User: A lysine on a helix of the transcription antitermination protein NusB, from Mycoplasma, sits at the centre of the site for this antibody Fv.
Target: MDSIDKIKKTVNFSYDRMKQRMEYISILYQCELLEKDINIDKLFDDININENKVQTIEKLKFTLPKIKHLLKLATNDRQWEQIEPLIRAILIYGVFEMNFNEPALVINEMINITKIYSPGNAYKFVNGILDKFKR
Starting Fv: VH: QVQLVQSGSEVKKPGASVTVSCKASGYTFTDYLIHWVRQAPGQGLEWIGWITPKLGFTNYGQKFEDRVSMTRETSISTAYMELRSLRSDDTAVYYCLTTSFFDPSSDTYWGQGTLVTVSS VL: DIQMTQSPSTLSASVGDRVTITCRASQTIETYLAWYQQKPGKAPNILIYKASSLANGVPARFSGGGSGTEFTLTISGLQPDDFATYYCQQDYGTTWTFGQGTKVEIK
What surrounds that lysine?

Expert: It is K66, met by H:L33, H:W50, H:F101, L:D91 and the backbone of L:G93. Nearby, H:L55 and H:F57 lie against F133, H:F102 reaches F96 and F100, and L:Y32 and H:P104 touch F62. H: and L: mark the heavy and light chains, unprefixed residues are the target's, and numbering runs sequentially along each chain. Every structure and outcome here is computed, and none is measured.

User: Will H:L33G + H:K54Y + L:Y32L + L:Y92T let the binder engage the target more strongly?

Expert: No, far less strongly, by prediction. In the starting design, our baseline, H:L33 touches K66, H:K54 hydrogen-bonds to the M98 backbone, L:Y32 meets F62 and L:Y92 grazes D37. The variant has no reliable placement, so the loss cannot be traced to one mutation.

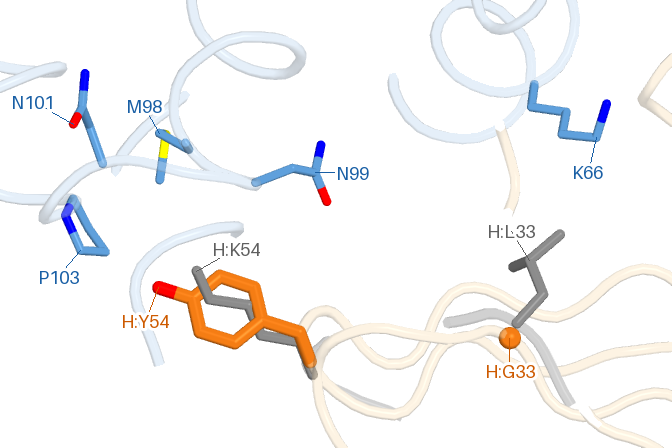
H:K54Y and H:L33G overlaid on the baseline pose near K66, M98 and N99, with old side chains gray, new ones orange and target residues blue. These views use one predicted model apiece and draw its polar contacts as dashes; only those that persist from model to model count as bonds in the text.

User: Would you expect H:F102Y + L:E30L + L:D91H + L:T94S to loosen the binder's hold?

Expert: Yes, the predicted hold loosens greatly. The acids that pair with K61 and K66 both go, H:F102 gains a hydroxyl in fairly greasy surroundings, and L:T94 loses a methyl beside P65 and H69. Any of these could matter, but the new arrangement is too uncertain to tell.

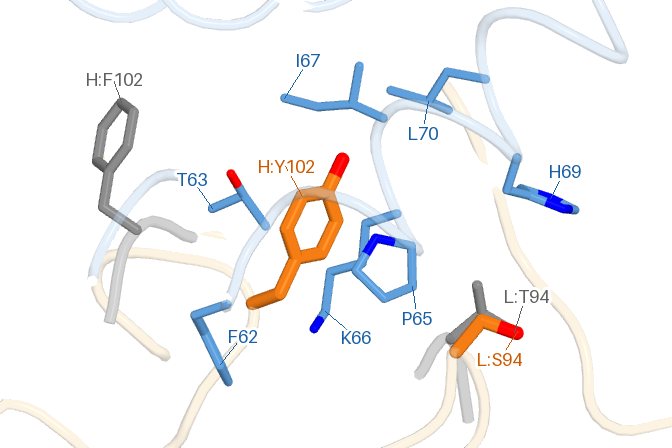
H:F102Y and L:T94S overlaid on the baseline pose near T63, P65 and H69.

User: Is the interaction likely to be reinforced by H:F102L?

Expert: Yes, likely reinforced, and this becomes the baseline. Phenylalanine touches K59, T63, F96, N99 and F100, while leucine keeps F96 and N99. Elsewhere, H:T52 gains L70 and H:F57 gains L73, though H:K54 loses its hydrogen bond. The smaller side chain may let the heavy chain settle differently against the helix.

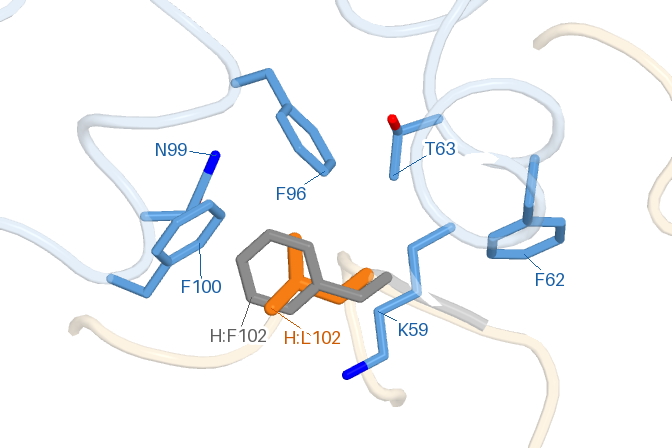
H:F102L with K59, T63, F96, N99 and F100.

User: Is the L:W96Y variant a weaker or stronger partner?

Expert: Apparently neither in the model, so the baseline stands. Tryptophan makes no consistent contact, whereas tyrosine rests against K66 and hydrogen-bonds to it. But the L:D91 salt bridge to K66 disappears, as do the contacts of H:K54 with R135 and H:L102 with F96. Gains and losses seem to cancel.

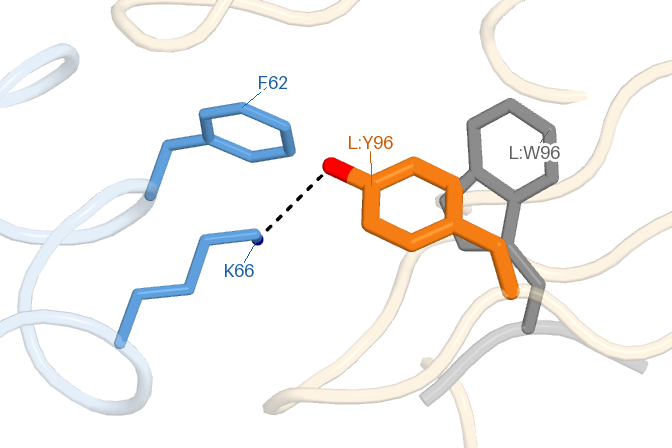
L:W96Y with F62 and K66.

User: Is H:L55E + H:F101Y + H:L102Y + L:D91E better, worse or the same for binding?

Expert: Much worse, as predicted, with no dependable pose. A charge replaces the leucine on F133, tyrosines replace the nonpolar residues beside I67 and F96, and the acid paired with K66 lengthens. Burying polar groups may be costly, though no mutation is isolated.

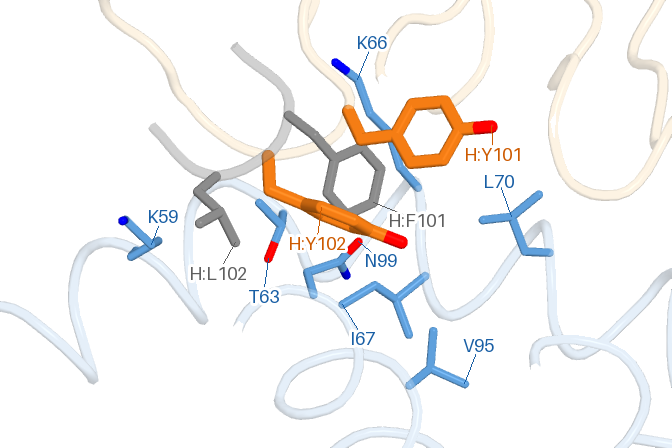
H:L102Y and H:F101Y with T63, K66, I67 and N99.

User: Characterise the binding outcome of H:L33E + H:T58I + H:L102F + L:E30N.

Expert: Predicted binding is severely impaired. H:E33 forms a salt bridge with K66, and H:F102 adds T63 and F100. However, H:T58's backbone hydrogen bond to H69 goes, and L:N30 only brushes K61, where glutamate forms a salt bridge. H:T52, H:F57 and H:N59 also lose L70, L73 and H69, respectively. The new charge pair apparently cannot offset that retreat from the helix.

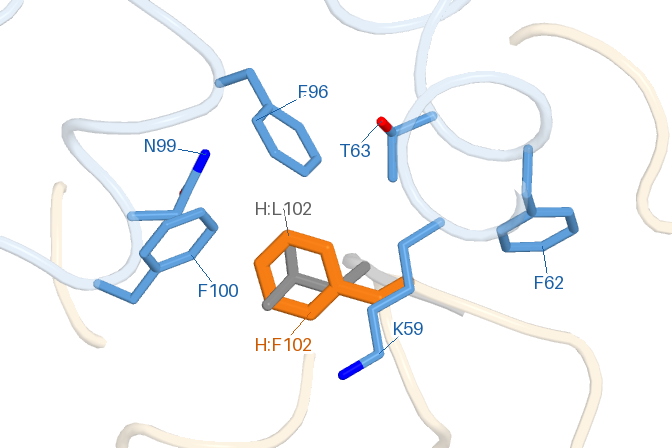
H:L102F with T63, F96, N99 and F100.

User: Will H:L55F + H:L102F + H:D103E make the binder engage more strongly?

Expert: Yes, more strongly in the prediction, and all three are carried forward. H:L55 touches only F133, while phenylalanine also reaches L70, V95 and N99, plausibly filling a hydrophobic hollow. H:F102 regains K59, T63 and F100, and the longer H:E103 turns a simple contact with K59 into a salt bridge. H:K54 shifts from R135 to N99, which H:F101 releases. The credit belongs to the set.

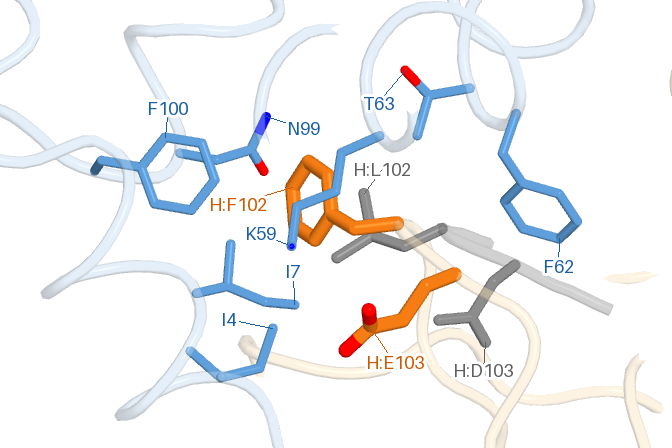
H:L102F and H:D103E with K59, T63, N99 and F100.

User: Would you expect H:F57Y + H:F102L + L:D91I + L:W96Y to loosen the hold?

Expert: No, the modelled hold tightens, making this the baseline. H:Y57 keeps L70, L73 and F133, and H:L102 retains K59, N99 and F100. L:I91 stays against F62 but gives up the salt bridge to K66, which now hydrogen-bonds to L:Y96 and no longer to the L:G93 backbone. N99 trades H:F55 for H:F101. Since L:W96Y alone displaces that salt bridge, a nonpolar neighbour may suit it better than an unpaired acid, but that is an inference.

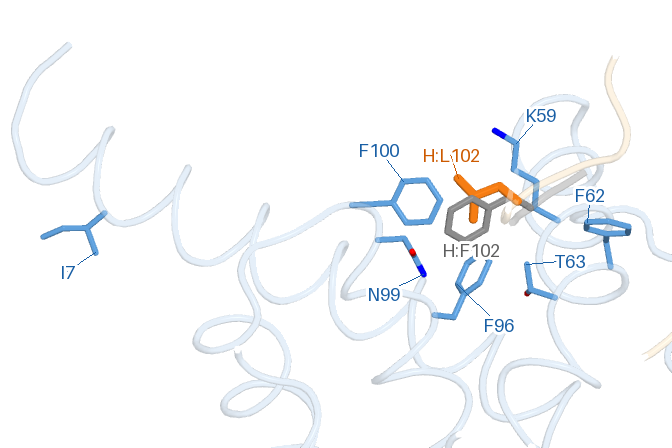
H:F102L with K59, F96, N99 and F100.

User: Is the interaction likely to be reinforced by H:Y57F + H:P104Q + L:I91R?

Expert: No, likely badly undermined, and the binder's position becomes uncertain. Phenylalanine at H:57 serves in earlier baselines, so suspicion falls on the others. Both replace nonpolar contacts on F62 with polar side chains, and arginine would bring positive charge near K66.

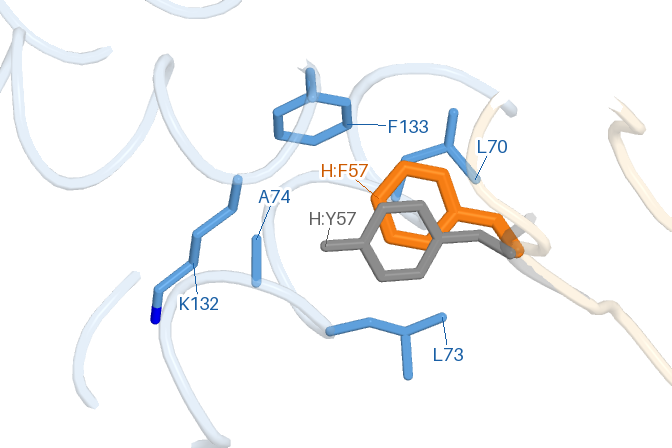
H:Y57F overlaid on the baseline pose near L70, L73 and F133.

User: Is H:F101L + L:Y32T + L:Y96R a weaker or stronger partner?

Expert: Far weaker, the predictions suggest, and no trustworthy pose emerges. The mutations remove the ring lying along T63, K66, I67 and N99, remove another from F62, and make K66's hydrogen-bond partner positive. Lost packing and repulsion are both plausible causes.

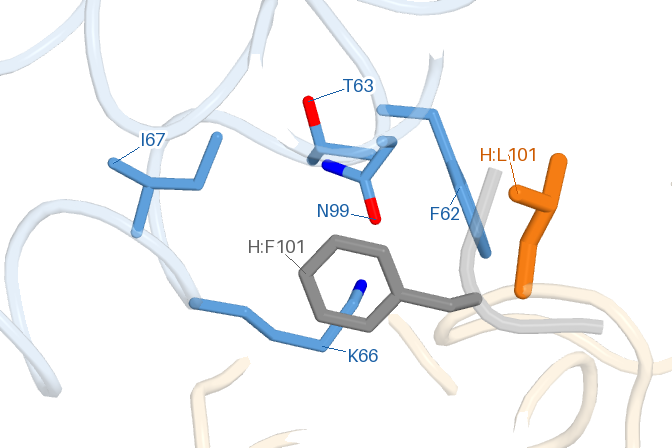
H:F101L overlaid on the baseline pose near T63, K66, I67 and N99.

User: Is H:Y57R better, worse or the same?

Expert: Far worse in the prediction, and this mutation alone leaves the complex without a convincing pose. Tyrosine, like phenylalanine before it, covers L70, L73 and F133. A flexible, charged arginine probably cannot replace a ring on that hydrophobic patch.

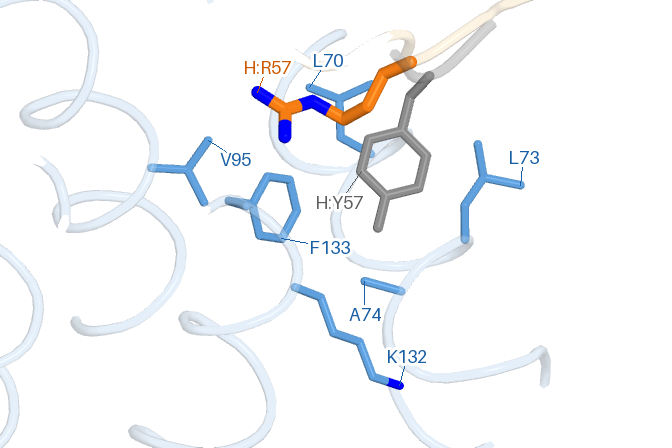
H:Y57R overlaid on the baseline pose near L70, L73 and F133.

User: Characterise the binding outcome of L:E30P + L:K50R + L:G93E + L:T94F.

Expert: Computed binding is heavily impaired. Proline removes the salt bridge to K61, while L:K50 has only a glancing contact with E58 to lose. Larger side chains at L:G93 and L:T94 could crowd P65, K66 and H69. With the placement unresolved, the cause stays open.

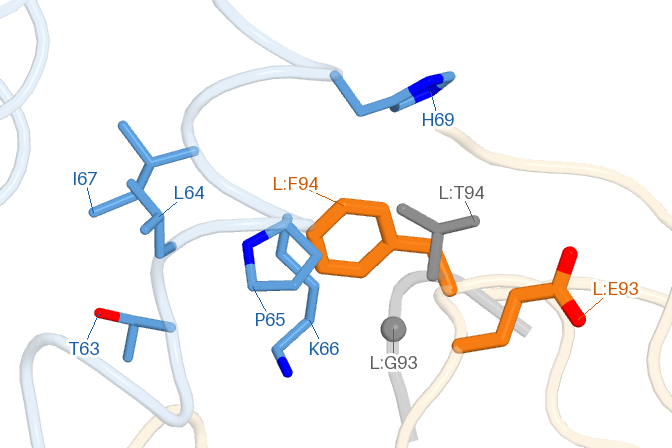
L:T94F and L:G93E overlaid on the baseline pose near P65, K66 and H69.

User: Will H:L102G let the binder engage more strongly?

Expert: No, much less strongly, the model says, and it finds no secure pose. Leucine touches K59, N99 and F100, and glycine has no side chain to offer them. It may also make the loop floppier. Leucine and phenylalanine both appear in improved designs, so this position seems to need hydrophobic bulk.

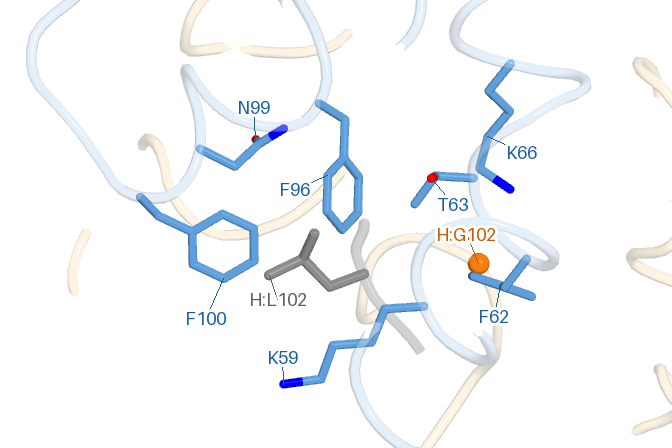
H:L102G overlaid on the baseline pose near K59, N99 and F100.

User: Would you expect H:F55L + H:Y57G + H:L102G + L:Y96K to loosen the hold?

Expert: Yes, the expected hold loosens sharply, with no credible placement. Both rings over L70 and F133 go, and a lysine replaces the tyrosine bonded to K66. H:L102G is highly damaging alone, so the other mutations cannot be judged separately.

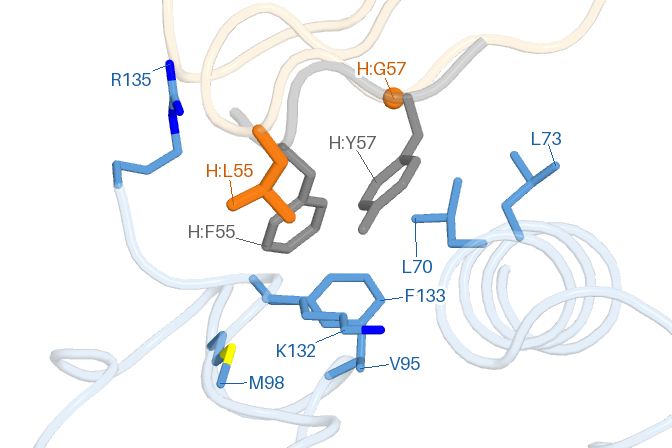
H:F55L and H:Y57G overlaid on the baseline pose near L70, L73, V95 and F133.

User: Which design comes out best overall?

Expert: The one carrying H:L55F + H:F57Y + H:F102L + H:D103E + L:D91I + L:W96Y. It is predicted to bind far better than the start, with a confidently modelled interface.
Final Fv: VH: QVQLVQSGSEVKKPGASVTVSCKASGYTFTDYLIHWVRQAPGQGLEWIGWITPKFGYTNYGQKFEDRVSMTRETSISTAYMELRSLRSDDTAVYYCLTTSFLEPSSDTYWGQGTLVTVSS VL: DIQMTQSPSTLSASVGDRVTITCRASQTIETYLAWYQQKPGKAPNILIYKASSLANGVPARFSGGGSGTEFTLTISGLQPDDFATYYCQQIYGTTYTFGQGTKVEIK

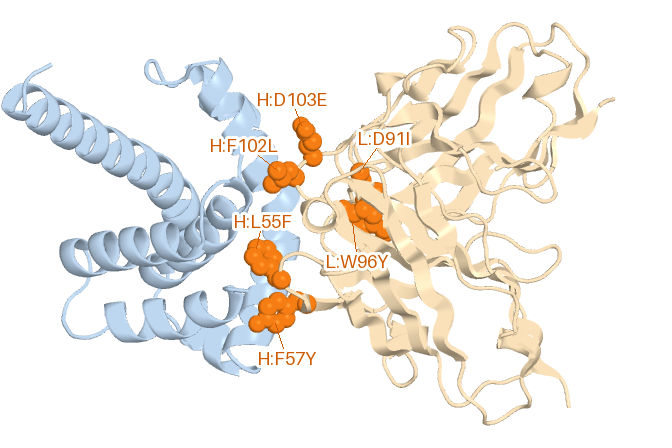
The whole final complex, with the target pale blue, the binder pale orange and side chains that differ from the start as orange spheres.

User: What does this target want from a binder?

Expert: The predictions favor aromatic rings at H:55 and H:57 over the patch formed by L70, L73, V95 and F133, and a hydrophobic side chain at H:102 beside N99 and F100. Single mutations support H:57 and H:102 most directly.

Around K66, they favor enclosure by H:L33, H:W50 and H:F101, with a hydrogen bond from L:Y96; a salt bridge there is dispensable. F62 takes nonpolar contact from H:P104, L:Y32 and L:I91. At the rim, the best design keeps L:E30 paired with K61, and H:T58, H:N59 and L:T94 against H69.

They disfavor arginine at H:57 and glycine at H:102. Positive charge near K66, tyrosine at H:101 or H:102, and loss of the L:E30 acid also look risky, though that evidence comes only from combined mutations.